Fitting a nanobody to an acidic face of a DUF3806 protein

A surface crowded with aspartates and glutamates is awkward to bind, because carboxylates give up their water reluctantly and need polar partners once buried. At this site, on a DUF3806 domain-containing protein from Propionibacteriaceae, they lay among nonpolar side chains across helices, strands and loops. All structures and binding effects described here were computed, not measured in a laboratory.

Target: MSEDFHTFDHPEANPPLIEPLDEEGREFLAEALEVAVALRLPEGMAELSQLFNDRREQWFAMGEDERPDPNDFITAVSVLVGQRLAQTLGVDWVIYTDDEGTDLALQVPADRLHEAQNLYIFPLDGIASRWPQDGDGDVLAYYEGVTRYVREQLK

Starting nanobody: QVQLQESGGGLEQAGDSLRLSCAASGLTSSKYVMGWFRQAPGKEREFVAYINEIIGTNYYTNSVKGRFTISRDNAKNTVYLQMNSLKPEDTAVYYCARASRSLTSSSERYYAYWGQGTQVTVSS

The two are predicted to dock like this:
């Protein structure tokens, strides 16, 4: 269960910098959702999961010189899943920065959790890590696993 | 902090080859995305190539496919852009960049860290 999603607290000497979503972050999310519309991605998580894995398998079956850039598709799926998680869990996107870089994340506030620390979910990494051949391609399992894990941590 | 330094730029003739290097320091993770972008005089910066070890792919803009190759030497923490069959249209300042930890794209907005750039000039 917890192995199926990319969430973490960083118990580092240097805590992450957390900022509200800025104009650039909002534009990124909006553009990814526009790509999702242009590609006619399904809104249902089961259907989206099947499409993601079908595209993934087709892509790896192509010769390397013939493969299109999959990144806009993966990003669009990631943002759709992230938006659905945000809706389902009642949480917001934030800008998360640590010594590895800057990411968009969903923040589950500590005051809703058994533990006294915020929980961060990284849907872009979670979906991207399911694309490689050794990934499982299973977007639905990611969505359901993250949802279940967060709900188990709620007060 | 992540720091990127390009090197290897110079003046070349059309048809020649050149290899750019991007030395990275301050990285604590081996799985990340590195990209090359370029900016010709008076033009917007454009995507050239990325190497993405998260999803297991390299990708190239159409105008350089078959001519340019991106590669990585993990032992040296260095990314390369091998540029073969150079054209005058390849003249630009070339920038190395690192994407945010989980993102990759041909769009420069996903890249959080940038080098200073190295000039490549290709005469006809």
């Amino acid at each position: 269960m917890s192995e199926d999603f990319h969430t973490f607290d960083h118990p580092e000497a240097n805590p992450p910098l957390i900022e509200p979503l800025d104009e650039e972050g909002r534009e990124f999310l909006a553009e990814a959702l526009e790509v999702a519309v242009a590609l006619r991605l399904p809104e249902g998580m089961a259907e989206l999961s099947q499409l993601f894995n079908d595209r993934r398998e087709q892509w790896f079956a192509m010769g390397e010189d013939e493969r299109p850039d999959p990144n806009d598709f993966i990003t669009a799926v990631s943002v759709l899943v992230g938006q659905r998680l945000a809706q389902t869990l009642g949480v917001d996107w934030v800008i998360y920065t640590d010594d590895e870089g800057t990411d968009l994340a969903l923040q589950v506030p500590a005051d809703r959790l058994h533990e006294a620390q915020n929980l961060y979910i990284f849907p872009l990494d979670g979906i991207a890590s399911r694309w490689p051949q050794d990934g499982d391609g299973d977007v639905l399992a990611y969505y359901e696993g993250v949802t279940r894990y967060v709900r188990e941590q709620l007060k | 902090q992540v720091q990127l330094q390009e090197s290897g730029g110079g003046l070349e003739q059309a048809g020649d080859s050149l290899r750019l290097s991007c030395a990275a320091s301050g990285l604590t993770s081996s799985k990340y995305v590195m990209g090359w972008f370029r900016q010709a005089p008076g033009k917007e910066r454009e995507f050239v190539a990325y190497i993405n070890e998260i999803i297991g792919t390299n990708y190239y803009t159409n105008s350089v496919k078959g001519r340019f190759t991106i590669s990585r030497d993990n032992a040296k923490n260095t990314v390369y852009l091998q540029m073969n069959s150079l054209k005058p249209e390849d003249t630009a300042v070339y920038y190395c960049a690192r994407a945010s930890r989980s993102l990759t794209s041909s769009s420069e907005r996903y890249y959080a860290y940038w080098g200073q750039g190295t000039q490549v000039t290709v005469s006809s």

Numbering runs sequentially along each chain rather than following an antibody scheme. Every mutation was in the nanobody, and each candidate was compared with its parent, the best design so far. The starting nanobody had no reliably modelled position on the target.

The first candidate combined T104F, S105N and Y110M in CDR3, and in a word, the predicted effect was neutral. Neither it nor the parent docked convincingly, so there were no contacts to interpret, and the parent stayed.

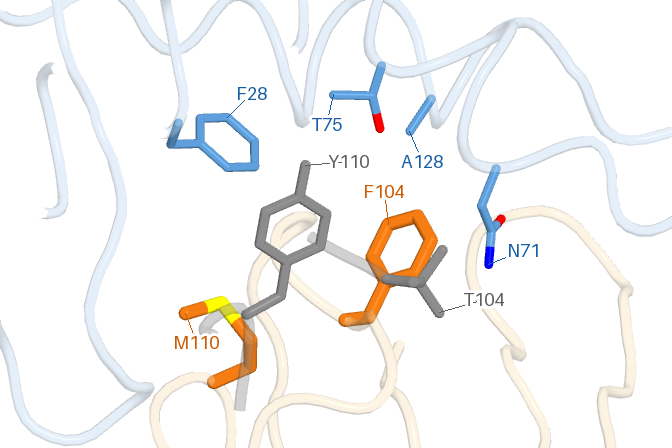
T104F and Y110M near target F28, N71, T75 and A128, with old side chains gray, new ones orange and target residues blue. Each close-up shows one of several predicted models, with close polar atoms joined by dashes; only those that persist from model to model count as bonds in the text.

G26I was made in CDR1, and the predicted outcome for binding was a decline. A branched side chain restricts a backbone that glycine leaves flexible, but with neither design reliably placed, the cause remained unclear.

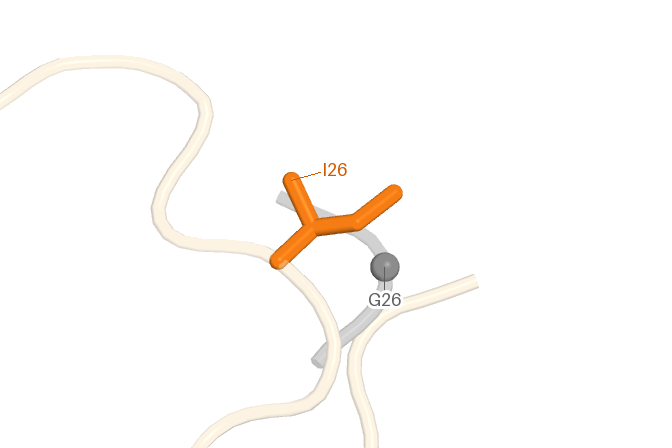
G26I, with the old binder laid onto the new pose and no target residue close enough to draw.

With Y110W in CDR3, the modelled complex seemed more tightly bound. The nanobody now had a credible pose, with the tryptophan lying against target G25, I95, T102 and L104. The larger ring probably covered this mostly nonpolar patch more fully than tyrosine could. This became the parent.

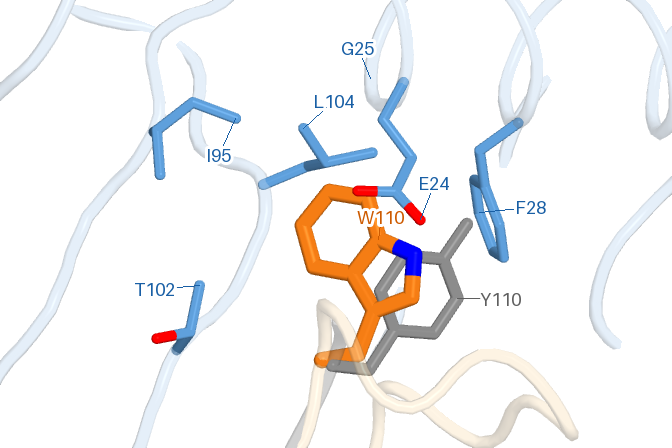
Y110W near target E24, G25, F28, I95, T102 and L104, with the old binder laid onto the new pose.

My verdict on Y59R in CDR2 with S105L and W110H in CDR3, going by the prediction, was much worse. The defined pose disappeared. In the parent, Y59 only grazed target D69 and S105 had no steady partner, so I suspected the exchange of the well-packed tryptophan for a smaller, more polar ring, though the three mutations were not separated.

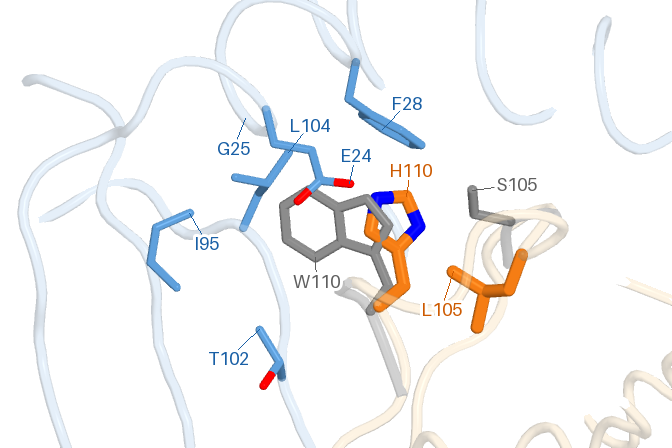
W110H and S105L laid onto the earlier pose, near target E24, G25, F28, I95, T102 and L104.

Next came R101Y in CDR3, and the predicted result was a large improvement. The arginine had scarcely reached target D125. The tyrosine hydrogen-bonded to the backbone of target G25 and packed against F28, D103 and L104, apparently suiting a spot that offered both ring packing and a polar partner.

The nanobody also shifted. Its L27, S29 and Y32 settled onto target D99, E100 and G101, respectively. In exchange, it gave up the T28 hydrogen bond and R98 salt bridge to target E100, and the packing of I55 on target N71. The mutation was carried forward.

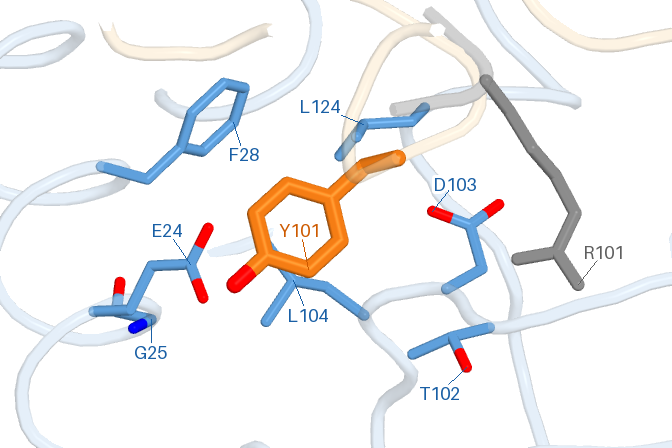
R101Y near target E24, G25, F28, T102, D103, L104 and L124, with the old binder laid onto the new pose.

With I54M in CDR2 plus S106G and R109K in CDR3, the predicted complex seemed about as tightly bound as before. Residue 54 moved from target A128 and S129 to D125 and A128, residue 109 switched its salt bridge from target E27 to E31, and residue 106 stayed unengaged. Nanobody K31 and S102 gained polar contacts with target D125, to no net benefit, and the parent stayed.

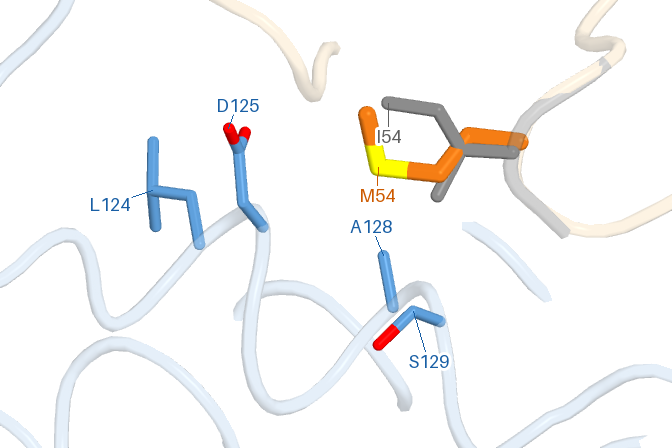
I54M beside target L124, D125, A128 and S129.

For S105R in CDR3, the short version of the prediction was much worse. The serine had just brushed target N71 and D72, and with arginine no dependable pose remained. Crowding was possible, but those faint contacts did not explain so large a loss.

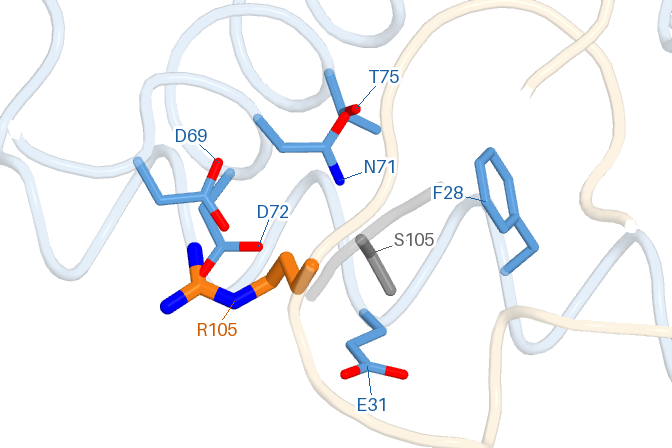
S105R laid onto the earlier pose, near target F28, E31, D69, N71, D72 and T75.

I54L and T57V in CDR2 arrived with S102T in CDR3, and predicted binding improved. The leucine kept target A128 and S129 and added D125. The valine kept target W59 and added P70, both reasonable partners for a methyl replacing a hydroxyl. Nanobody T102 lost a backbone hydrogen bond to target D103 but kept the side-chain one and gained packing there. Closer packing probably helped, although no single mutation could take the credit. All three passed into the parent.

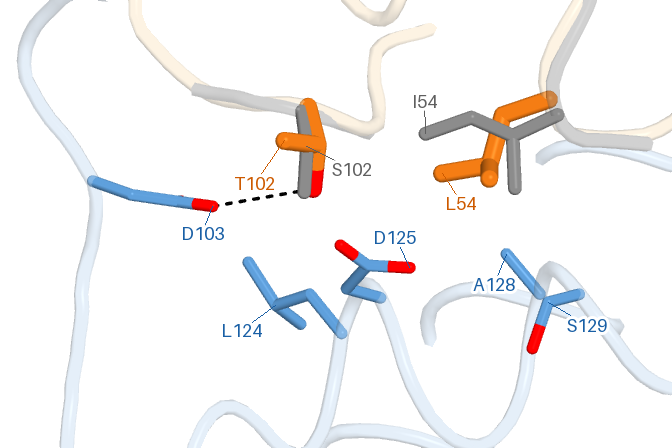
I54L and S102T with target D103, L124, D125, A128 and S129.

With G56E in CDR2 plus S100R and Y101F in CDR3, the modelled complex seemed far more loosely bound. E56 left the vicinity of target P132 to pack on F60 and pair with R67. R100 traded a hydrogen bond to target E24 for a salt bridge to D98 and packing along E100 to D103. F101, lacking the hydroxyl that had bonded to target G25, moved to D125 and A128. In this shifted pose, nanobody L27, S29 and Y32 lost packing contacts, and the new salt bridges apparently could not compensate.

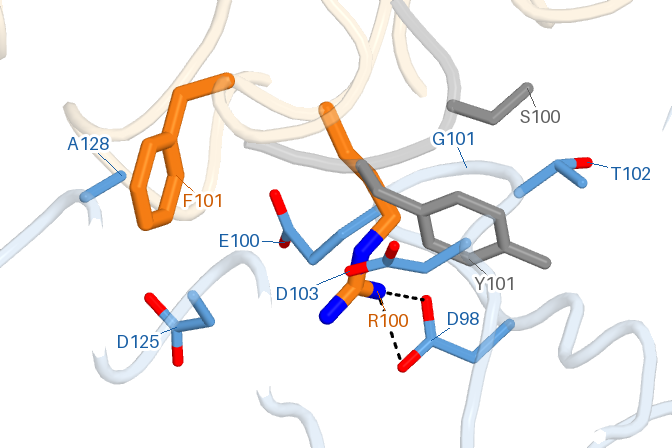
Y101F and S100R near target D98, E100, G101, T102, D103, D125 and A128, with the old binder laid onto the new pose.

If I had to sum up the prediction for S29L in CDR1 in a word, it was worse. The serine had packed against target E100 and hydrogen-bonded to it, whereas leucine found no stable partner. Nanobody L27 and Y32 also lost packing on target D99 and T102, suggesting that the small polar residue helped seat the whole loop.

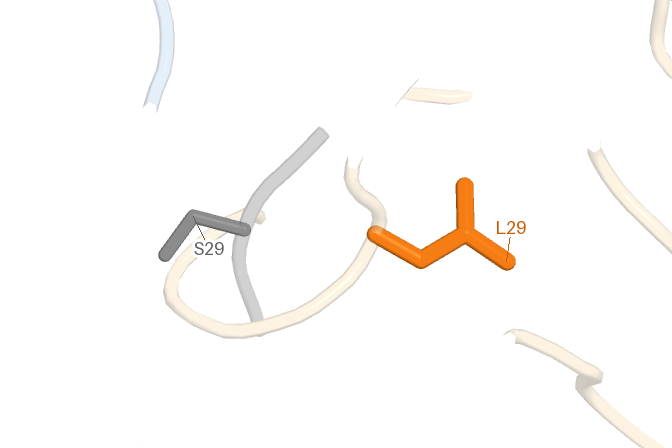
S29L, with the old binder laid onto the new pose and no target residue near enough to show.

G56E was then made alone in CDR2, and the outcome was essentially no change in predicted binding. The glutamate packed on target P132, which glycine had hardly touched, but approached the like-charged D134. These effects may have cancelled, and the parent stayed.

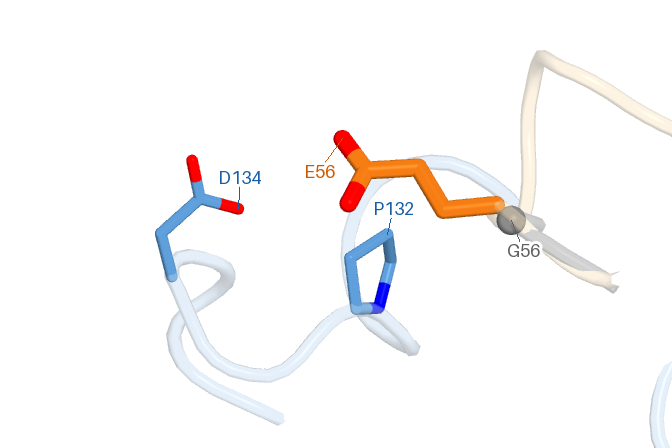
G56E beside target P132 and D134.

With N58T in CDR2 plus S100R and Y101F in CDR3, the complex was predicted to be much more loosely bound. Residue 58, previously unengaged, merely skimmed target D69. R100 again left target E24 for D98, while F101 abandoned the tyrosine's site and only grazed D125 and S129. The pose shifted, costing nanobody L27 and Y32 their contacts. Since G56E alone had been neutral, the shared CDR3 pair probably caused both large losses, though I could not divide the blame between its members.

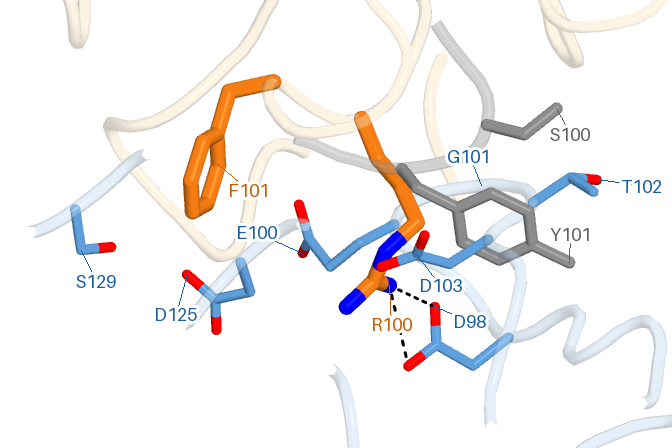
Y101F and S100R near target D98, E100, G101, T102, D103, D125 and S129, with the old binder laid onto the new pose.

N52S and Y59W in CDR2, together with S100N in CDR3, came out neutral in the prediction. Residue 52 lost a marginal contact with target N71, the tryptophan extended its packing from target D69 to R67 and P68, and N100 preserved the hydrogen bond to target E24. Nanobody K31 and T102 also engaged target D125, but the extra contacts brought no advantage, and the parent stayed.

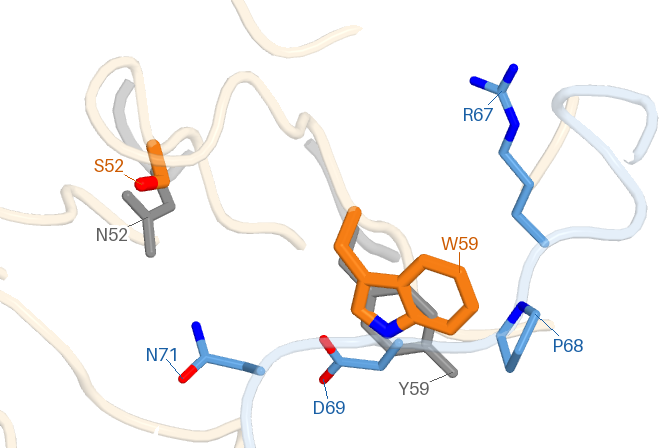
Y59W and N52S with target R67, P68, D69 and N71.

L27I was introduced in CDR1, leaving predicted binding about the same. Isoleucine kept the packing on target D99 and added E100, so either isomer seemed to fit. Leucine was retained.

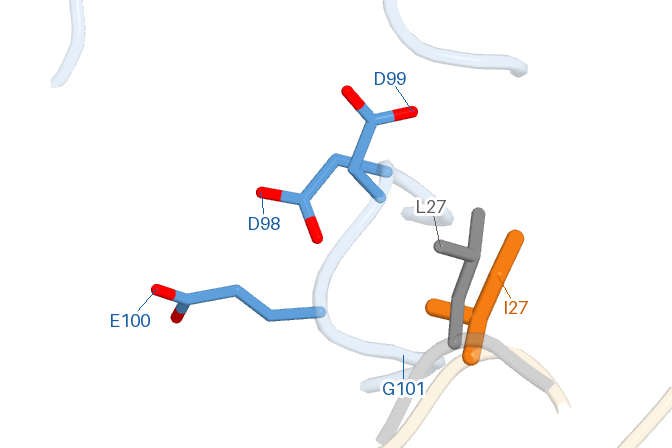
L27I beside target D98, D99, E100 and G101.

With S100T in CDR3, the modelled complex seemed just as tightly bound. Threonine lost the hydrogen bond to target E24, only brushing it and target T102, which suggested that this bond contributed little. Serine was retained.

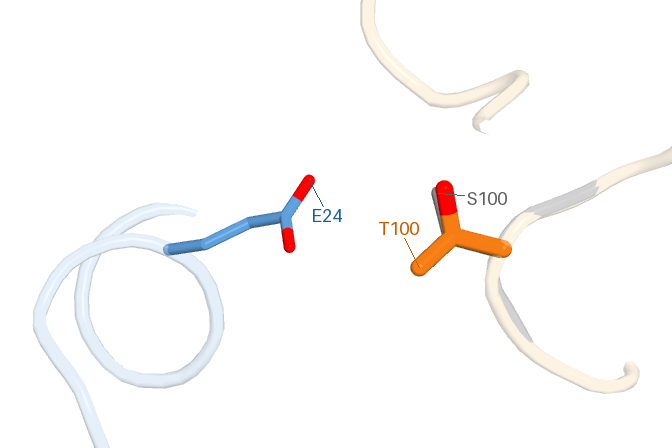
S100T beside target E24.

For Y59D in CDR2, the one-word prediction was worse. The aspartate still touched target D69, but replaced an aromatic ring with a like charge, so repulsion was a likely cause. Nanobody T102 also lost its packing on target D103.

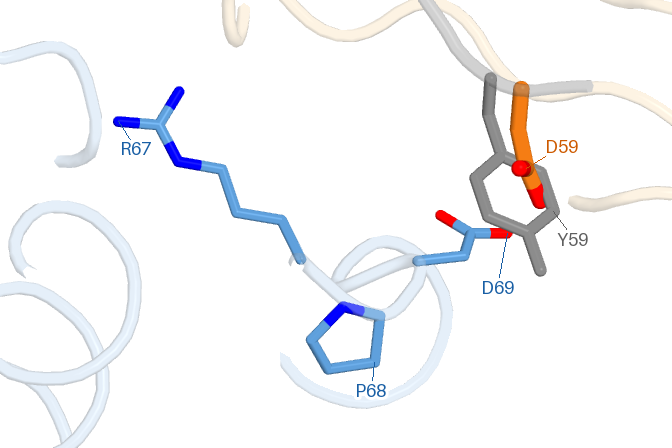
Y59D near target R67, P68 and D69.

The best design therefore carried Y110W, R101Y, I54L, T57V and S102T. It had a confidently modelled interface and was predicted to bind far better than the start.

Final nanobody: QVQLQESGGGLEQAGDSLRLSCAASGLTSSKYVMGWFRQAPGKEREFVAYINELIGVNYYTNSVKGRFTISRDNAKNTVYLQMNSLKPEDTAVYYCARASYTLTSSSERWYAYWGQGTQVTVSS

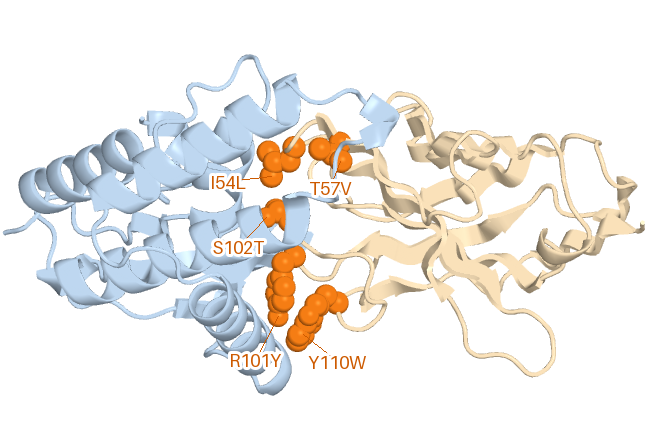
The whole final complex, with the target pale blue, the nanobody pale orange and side chains that differ from the start as orange spheres.

Above all, the predictions favored two aromatic residues in CDR3: tyrosine at 101, packing on target F28 and L104 while bonding to the G25 backbone, and tryptophan at 110, finally lying along target E24, E27, F28 and E31. Aliphatic residues at nanobody 54, 55, 57 and 103 covered the surface formed by target W59, P70, I74, L124 and A128. The target's acids were met mostly by hydroxyls, with S29 on E100, Y50 on D69 and T102 on D103, while nanobody R109 paired with E27 and E31. Positions 27 and 100 tolerated conservative changes, and 59 accommodated either tyrosine or tryptophan.

The predictions argued against leucine at 29, aspartate at 59, arginine at 105, and S100R combined with Y101F. Acidic as this face was, added positive charge was no shortcut, and the models preferred well-seated rings and neutral hydrogen-bond donors.